Side-chain edits at the interface of a nanobody and a sulfur relay protein

The target was a TusE/DsrC/DsvC family sulfur relay protein from Pseudomonadota.

Target sequence: MNEAENTMTHDGEIPVYDAVKDLSNDELEQTVKKNAAAKNFTLNDEHWGVIHTLVDHYRNDCQTRDCLAAHEQMRFLEEAYESEGGSKYLYMLFDTPDLEKRGVLTQIHELAGLPGLRLDTDKGFGTAF

Starting nanobody (VHH), numbered sequentially rather than by an antibody scheme: QVQLQESGGGLVQAGDSLRLSCAASGRILIILRMGWFRQAPGKEREFVAASSYETRYADSVKGRFTISRNNAKNTVYLQMNSLKPEDTAVYYCVAKVVTRDPDTGRYSLRDYWGQGTQVTVSS

The two are predicted to dock like this:
């Protein structure tokens, strides 16, 4: 899927698999570098590891699931990086002063040019990851 | 599985150069970092160099050793110049790799180590 065409709509959500099925690693990396530079965000190998892990998960595991539920994808990352500290590790990497308000997954999706995530629909209480 | 194979070790004289190579093969999703450690007889294993977006060296080798990486070949190199007897050691390649279990689909990080290659620097 072309990143320039990735937009979230309430009823016309783009399944995450459609966003990544035709996305090459070169295109992903070019987009991430551009967006990180625009945010003054310094990337290191740990950031790249998490970003590539999440996109690979979307490629392999989201063909039959829409994978837009943010809490499920956050739990996926926490489990994948359990040996590094899970949630604490992920927040350490993506929770900079400028990014603290966005959450880990929102930050990764913005860097990678991926469609927006579905918020939990607990009435009276919304969450963002 | 992921396997690391080192090559390029040998016996040389002080002042000589050697180039070590380490190729990673197997089921590789992404290699976050590749690097080198070494262990001299009777000593603890010590860090030598790591190739990532930020290259790092042990103080004892700065200016003499150069690490480089060819991501297309999953290969890391260590160019060792101006070798000293103190550089005598077994040199181990290491890679931190994201793996995916094909049966469960579970992702995890693992460190893989080569078997080591001997470098001997005579005076």
């Amino acid at each position: 899927m072309n990143e320039a065409e990735n937009t979230m709509t309430h009823d016309g959500e783009i399944p995450v698999y459609d966003a990544v099925k035709d996305l090459s690693n070169d295109e992903l990396e070019q987009t991430v570098k551009k967006n990180a530079a625009a945010k003054n965000f310094t990337l290191n190998d740990e950031h790249w590891g998490v970003i590539h892990t999440l996109v690979d998960h979307y490629r392999n595991d989201c063909q039959t699931r829409d994978c837009l539920a943010a809490h499920e994808q956050m739990r996926f990352l926490e489990e994948a990086y359990e040996s590094e500290g899970g949630s604490k590790y992920l927040y350490m990497l993506f929770d900079t002063p400028d990014l603290e308000k966005r959450g880990v997954l929102t930050q990764i999706h913005e860097l990678a040019g991926l469609p927006g995530l579905r918020l939990d629909t607990d009435k009276g209480f919304g969450t963002a990851f | 599985q992921v396997q690391l194979q080192e090559s390029g070790g040998g016996l040389v004289q002080a002042g000589d150069s050697l180039r070590l190579s380490c190729a990673a093969s197997g089921r590789i999703l992404i290699i976050l970092r590749m690097g080198w450690f070494r262990q001299a007889p009777g000593k603890e294993r010590e860090f030598v160099a790591a190739s990532s977006y930020e290259t790092r060296y042990a103080d004892s080798v700065k200016g003499r050793f150069t690490i480089s990486r060819n991501n297309a070949k999953n290969t890391v190199y260590l160019q060792m110049n101006s070798l000293k007897p103190e550089d005598t050691a077994v040199y181990y390649c290491v890679a931190k790799v994201v793996t995916r279990d094909p049966d469960t689909g579970r992702y995890s990080l693992r460190d893989y180590w080569g078997q080591g290659t001997q470098v001997t620097v005579s005076s």

Binding was never measured, and all structures and outcomes described here were computational predictions.

1. The R106S variant was set against the starting design, and its predicted binding was far inferior. In the starting complex, R106 in the binder's CDR3 loop formed a salt bridge with the target's E82, whereas the serine variant could not be placed on the target with confidence. Serine has neither the reach nor the positive charge of arginine, so the loss of this ion pair was the likely cause. The starting design was retained.

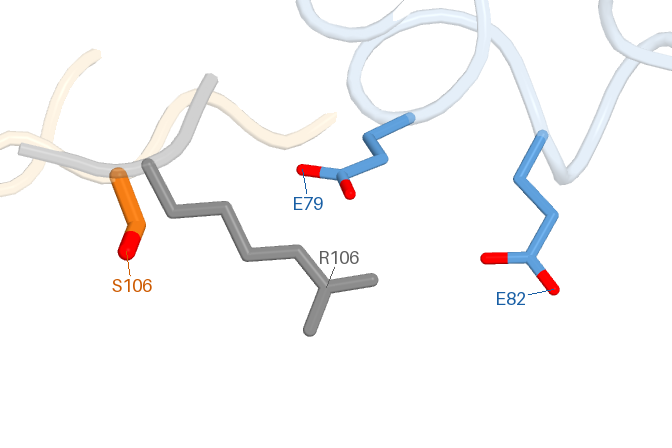
The R106S edit beside target residues E79 and E82, with the old side chain in gray, the new one in orange and the target's residues in blue. Dashes in these pictures mark polar contacts in a single prediction; a bond that most other predictions lack is treated as absent in the text.

2. Introduced into the starting design, I30V produced a gain in predicted binding. This CDR1 residue had rested against the target's H52 as isoleucine, and as valine it lay against G49 of the same helix. The binder also gained packing of L32 against target Y81 and of K96 against target E84. Glycine leaves a helix surface exposed, and a side chain shorter by one carbon may have let the loop settle more closely there. The edit was carried forward.

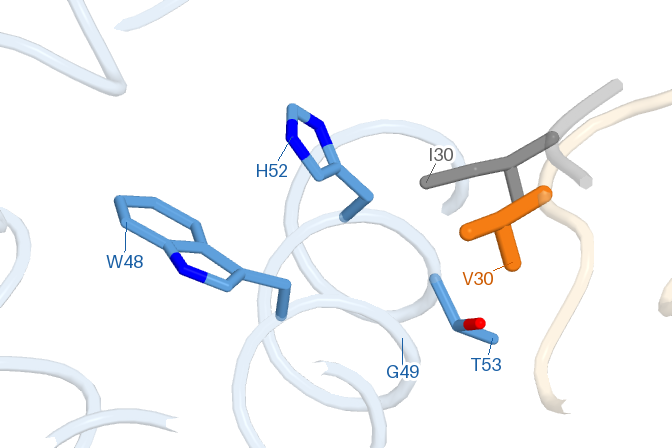
The I30V edit with target residues W48, G49, H52 and T53.

3. The predicted effect of L29K was that binding became much weaker than in the best design so far. The leucine, also in CDR1, had lain against the target's T53 and D56, and with lysine no reliable binding arrangement emerged. Although a lysine might be expected to pair with D56, the nearby acid was evidently not enough. A long, charged side chain may have been hard to accommodate so close to the helix, and the edit was discarded.

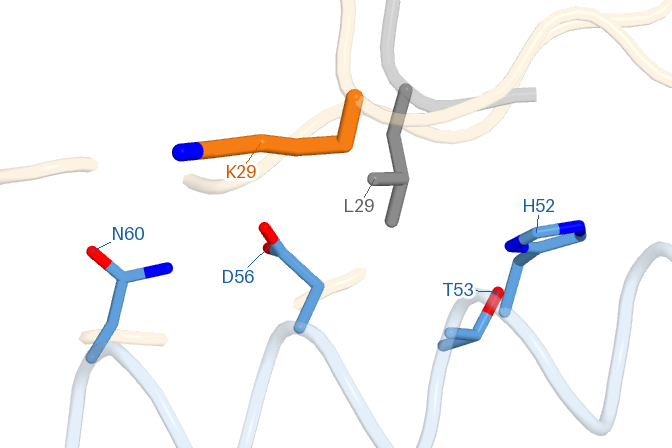
The L29K edit with target residues H52, T53, D56 and N60.

4. In the modelled complex, the L109M variant bound less favorably than the best design so far. Methionine at this CDR3 position met the same target residues as leucine, Y81 and E84. Elsewhere, the binder's V30 gained contact with target H52, while its L32 lost contact with target E46. These changes did not clearly explain the decline, although a longer, more flexible side chain may have cost more to hold in place. Leucine was retained.

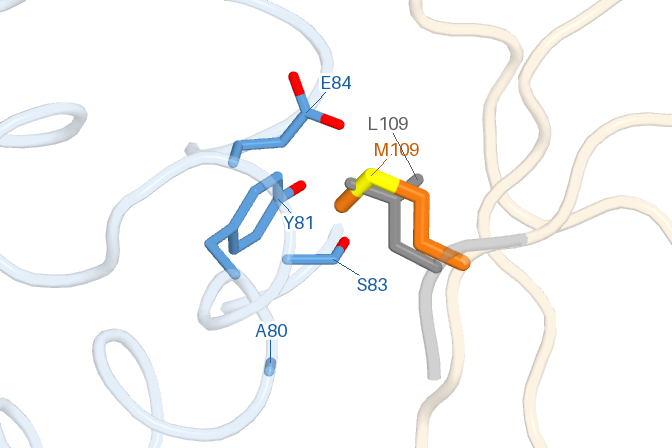
The L109M edit with target residues A80, Y81, S83 and E84.

5. The binder with L29F was predicted to be a far weaker candidate than the best design so far. The leucine's packing against target T53 and D56 gave way to a complex with no dependable geometry. Because phenylalanine is nonpolar, charge could not account for both this result and that of lysine. The simpler inference was that position 29 had little room for anything longer or bulkier than leucine. The edit was not kept.

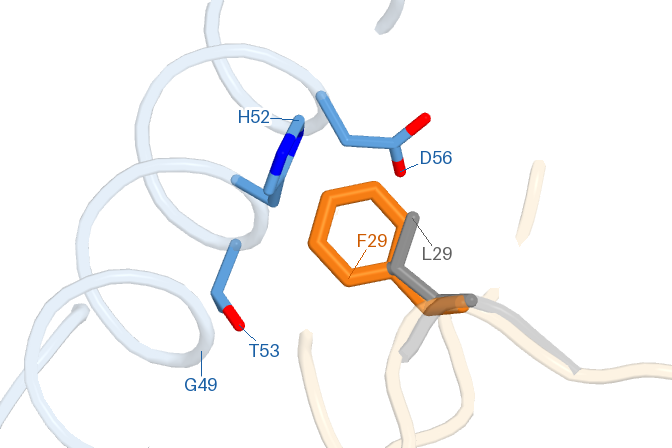
The L29F variant laid onto the earlier design's pose, with target residues G49, H52, T53 and D56.

6. When the S51F variant was compared with the best design so far, its computed binding was far inferior. Neither serine nor phenylalanine at this CDR2 position touched the target consistently, yet the binder shifted. Its V30 moved from target G49 to H52, its L32 left target E46 and Y81 for W48, and its R100 gained a salt bridge with target D56. The effect therefore appeared indirect, perhaps because the large ring displaced neighboring loops within the nanobody. Serine was retained.

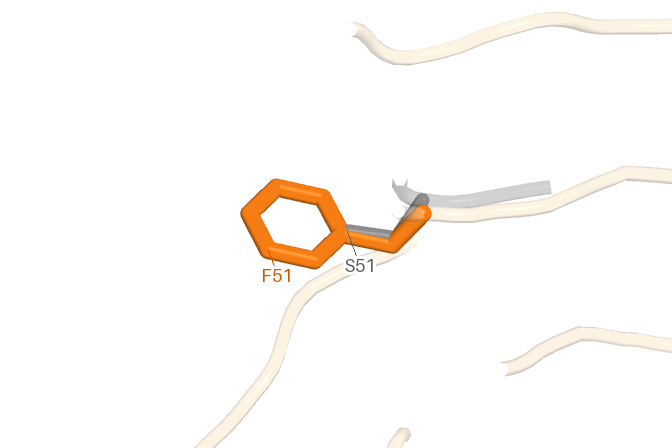
The S51F edit, with the old binder laid onto the new pose and no target residue near enough to be drawn.

7. Introduced into the best design so far, Y107L produced a large loss in predicted binding. Y107 in CDR3 had been hydrogen bonded to the backbone of target D56 and H57 and to the D56 side chain, while packing against D56, H57 and F76. The leucine variant had no well-defined position on the target. Leucine preserves hydrophobicity but lacks both the flat ring and the hydroxyl, which suggested that nonpolar bulk alone could not satisfy this site. The edit was rejected.

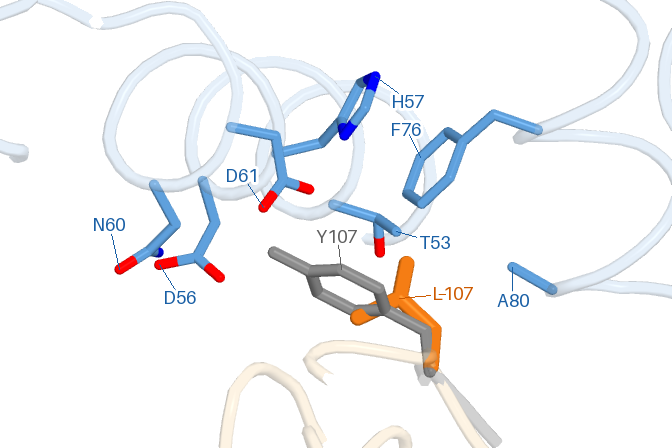
The Y107L variant laid onto the earlier design's pose, with target residues including D56, H57, N60 and F76.

8. The expected effect of Y107I was that binding became much weaker than in the best design so far. The tyrosine's contacts with target D56, H57 and F76 were again replaced by an uncertain complex. Isoleucine branches closer to the backbone than leucine does, but its side chain is equally unable to form hydrogen bonds. The similar outcomes pointed to the missing tyrosine chemistry rather than to a particular aliphatic shape, and Y107 was kept.

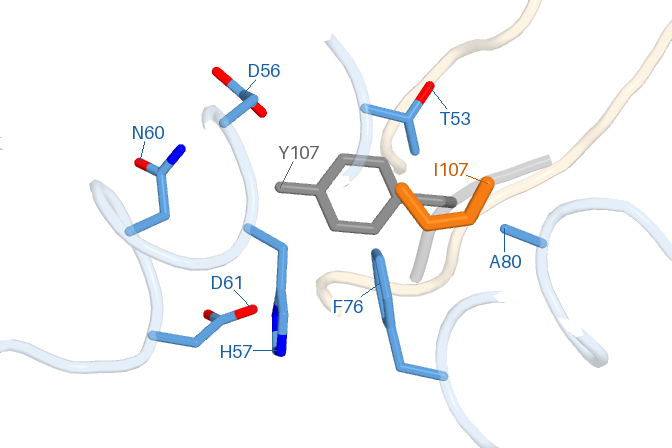
The Y107I variant superimposed on the earlier design's pose, with target residues including T53, D56, H57 and F76.

9. As modelled with the target, the R33D variant bound far less favorably than the best design so far. R33 in CDR1 had lain against target E46 and formed salt bridges with E46 and E84, and no trustworthy placement was found after the edit. Aspartate would present a negative charge to these glutamates, so attraction had probably turned into repulsion. Arginine was retained.

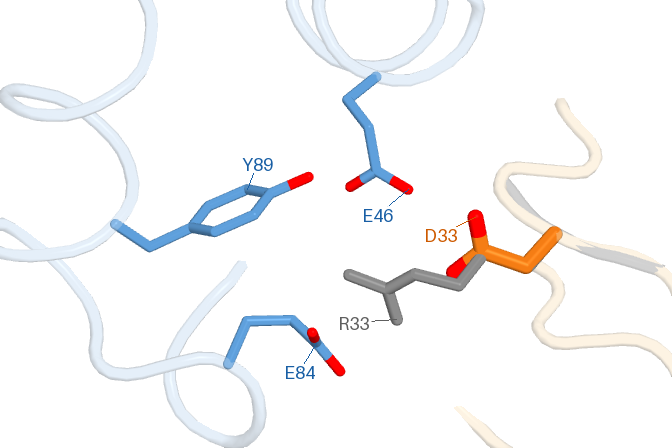
The R33D variant laid onto the earlier design's pose, with target residues E46, E84 and Y89.

10. The binder with Y107Q was a far weaker candidate, by prediction, than the best design so far. Glutamine can donate and accept hydrogen bonds, and in principle could have replaced those that tyrosine made to target D56 and H57. Nevertheless, the variant found no convincing orientation. Polarity alone thus seemed as inadequate as hydrophobicity alone, plausibly because the rigid ring both positioned the hydroxyl and supplied a surface for target F76. The edit was discarded.

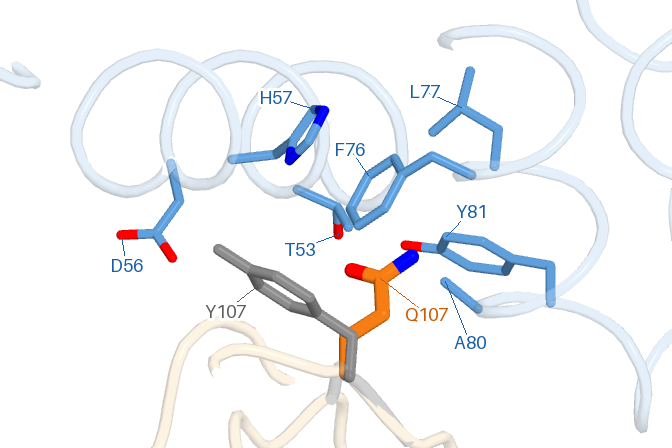
The Y107Q variant overlaid on the earlier design's pose, with target residues including D56, H57, F76 and Y81.

11. A variant combining R33Q and L109D was set against the best design so far, and its predicted binding was far inferior. R33 had paired with target E46 and E84, and L109 had rested on target Y81 and E84, but the new complex could not be reliably defined. Glutamine removed a positive charge from this acidic region, while aspartate put a negative one at a packing site beside E84. Either could have been harmful, and their effects could not be separated. Neither was kept.

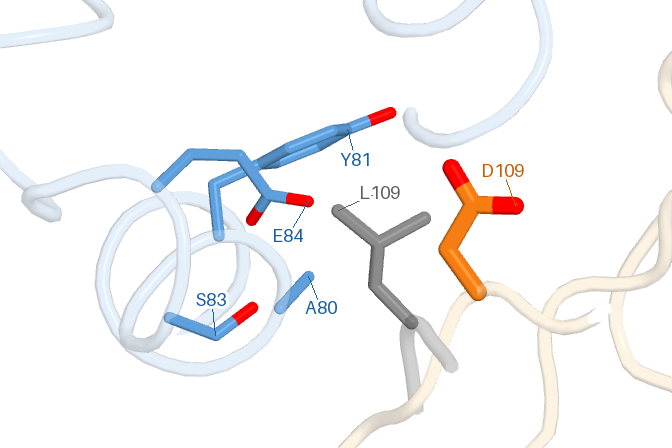
The L109D edit with target residues A80, Y81, S83 and E84.

12. Introduced into the best design so far, L109V produced a gain in computed binding. Valine preserved the packing against target Y81 and E84, and the binder's L32 gained contact with target G49. Since methionine, leucine and valine all reached the same partners, the identity of those partners did not explain their order. The trend suggested that a compact, less flexible nonpolar side chain fitted this surface best. L109V was carried forward alongside I30V.

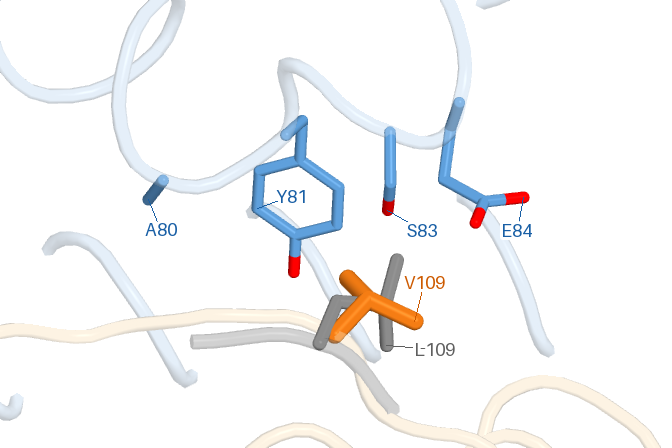
The L109V edit with target residues A80, Y81, S83 and E84.

13. The predicted effect of S52H together with Y107R was that binding became much weaker than in the best design so far. S52 in CDR2 had only grazed target E46, whereas Y107 had packed against target T53, D56, H57 and F76 and made hydrogen bonds to D56, H57 and N60. The variant's position on the target was left unresolved, even though arginine complemented the local negative charge. Given the earlier replacements of Y107, losing the tyrosine was probably sufficient, and the effect of H52 in the binder remained unknown. Both edits were dropped.

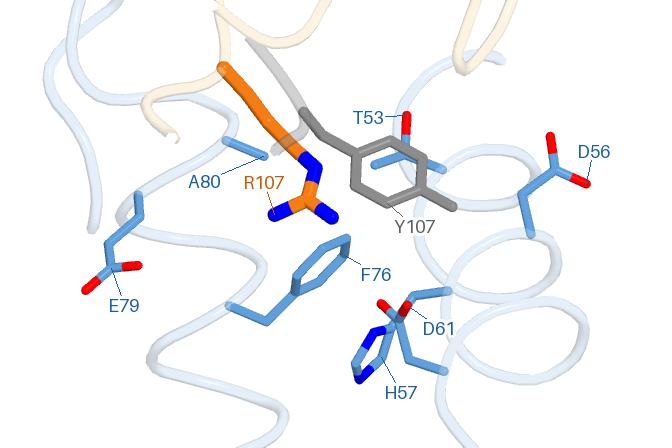
The Y107R edit with target residues including D56, H57, D61, F76 and E79.

14. In the modelled complex, the variant carrying L29A and S52K bound more favorably than the best design so far. Alanine gave up the leucine's packing against target T53 and D56 and merely brushed D56, while lysine exchanged the serine's marginal contact with target E46 for packing against D45. The binder's Y53 gained a hydrogen bond and packing with target E29, and its V30 moved from target G49 to H52. Packing was lost between binder L32 and target Y81, and between binder R33 and target E46. A smaller residue 29 may have allowed the binder to resettle, and lysine may have suited the acidic surroundings, although it showed no salt bridge. Neither edit was tested alone, so the gain belonged to the pair, and both were carried forward.

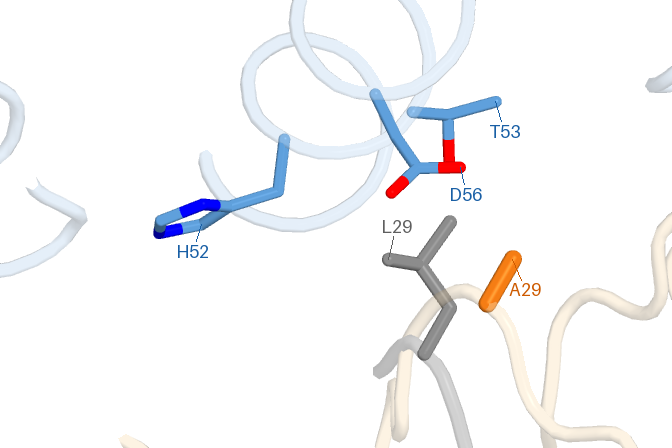
The L29A edit with target residues H52, T53 and D56.

15. The binder with R100H and Y107H was predicted to be a far weaker candidate than the best design so far. R100 in CDR3 had lain against target N60 and formed a salt bridge with D61, next to the contacts of Y107 with target D56, H57, N60 and F76. With both histidines present, no credible binding mode was obtained. Histidine is shorter than arginine and mostly neutral, and its ring cannot place a polar group as far out as tyrosine does. Loss of Y107 could have explained the result by itself, so the contribution of R100 was not established. Neither edit was kept.

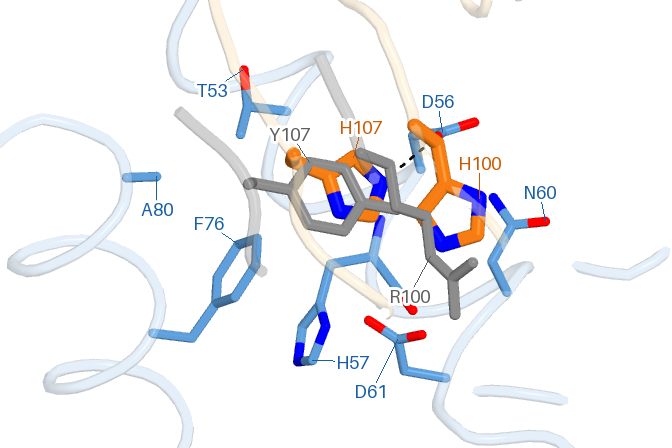
The Y107H and R100H edits with target residues including D56, H57, N60, D61 and F76.

16. The A29K variant was compared with the best design so far, and its computed binding was far inferior. Lysine packed against target D56, which alanine had scarcely reached, but formed no salt bridge with it. Meanwhile, E54 in the binder's CDR2 lost its hydrogen bond to the backbone of target D45. As with the earlier lysine and phenylalanine, a large residue 29 may have interfered with the seating of the binder, so that added local contact came at a cost elsewhere. Alanine was retained.

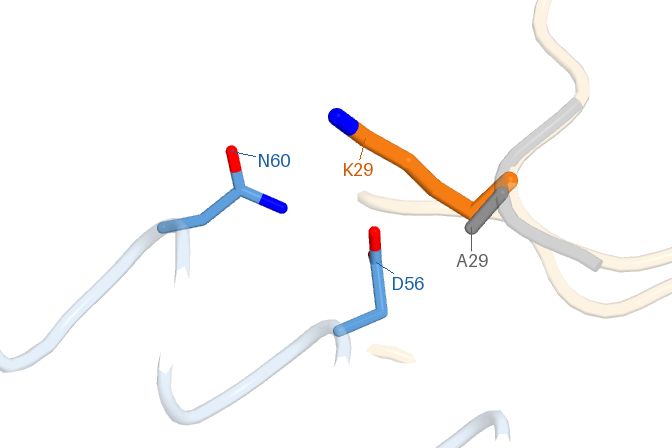
The A29K edit with target residues D56 and N60.

The best design overall came from trial 14 and carried L29A, I30V, S52K and L109V. It was predicted to bind far better than the starting nanobody, and its interface was modelled with confidence.

Final sequence: QVQLQESGGGLVQAGDSLRLSCAASGRIAVILRMGWFRQAPGKEREFVAASKYETRYADSVKGRFTISRNNAKNTVYLQMNSLKPEDTAVYYCVAKVVTRDPDTGRYSVRDYWGQGTQVTVSS

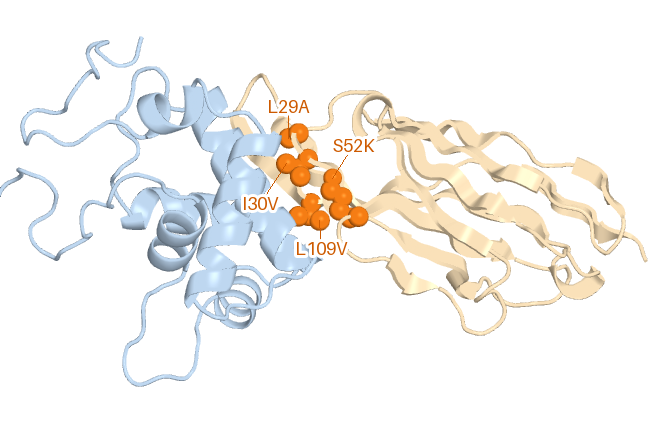
The whole final complex, with the target in pale blue, the binder in pale orange and the side chains that differ from the start as orange spheres.

Taken together, the predictions favored a binder that met this acidic, largely helical surface with a well-placed tyrosine and several basic residues. Y107 combined packing against target D56, H57 and F76 with hydrogen bonds to D56, H57 and N60, and no variant that replaced it came close. The binder's K96, R100 and R106 paired with target E84, D61 and E82, respectively, although only R106 was tested in isolation. Arginine was also strongly preferred to aspartate at binder position 33, even though it was not among the final contacts. In CDR2, K52 lay against target D45, Y53 engaged target E29, D45, W48 and H52, and E54 contacted target N44 and D45 despite sharing the charge of the latter.

At the packing positions, the predictions favored compact nonpolar side chains: V30 against target H52, next to L32 against target G49, and V109 against target Y81 and E84, with its backbone hydrogen bonded to A80 and S83. Alanine was favored at binder position 29, at least in combination with K52. The changes to avoid, on this computed evidence, were replacing Y107, stripping the charge from R106, reversing that of R33, lengthening residue 109, and introducing large side chains at positions 29 or 51.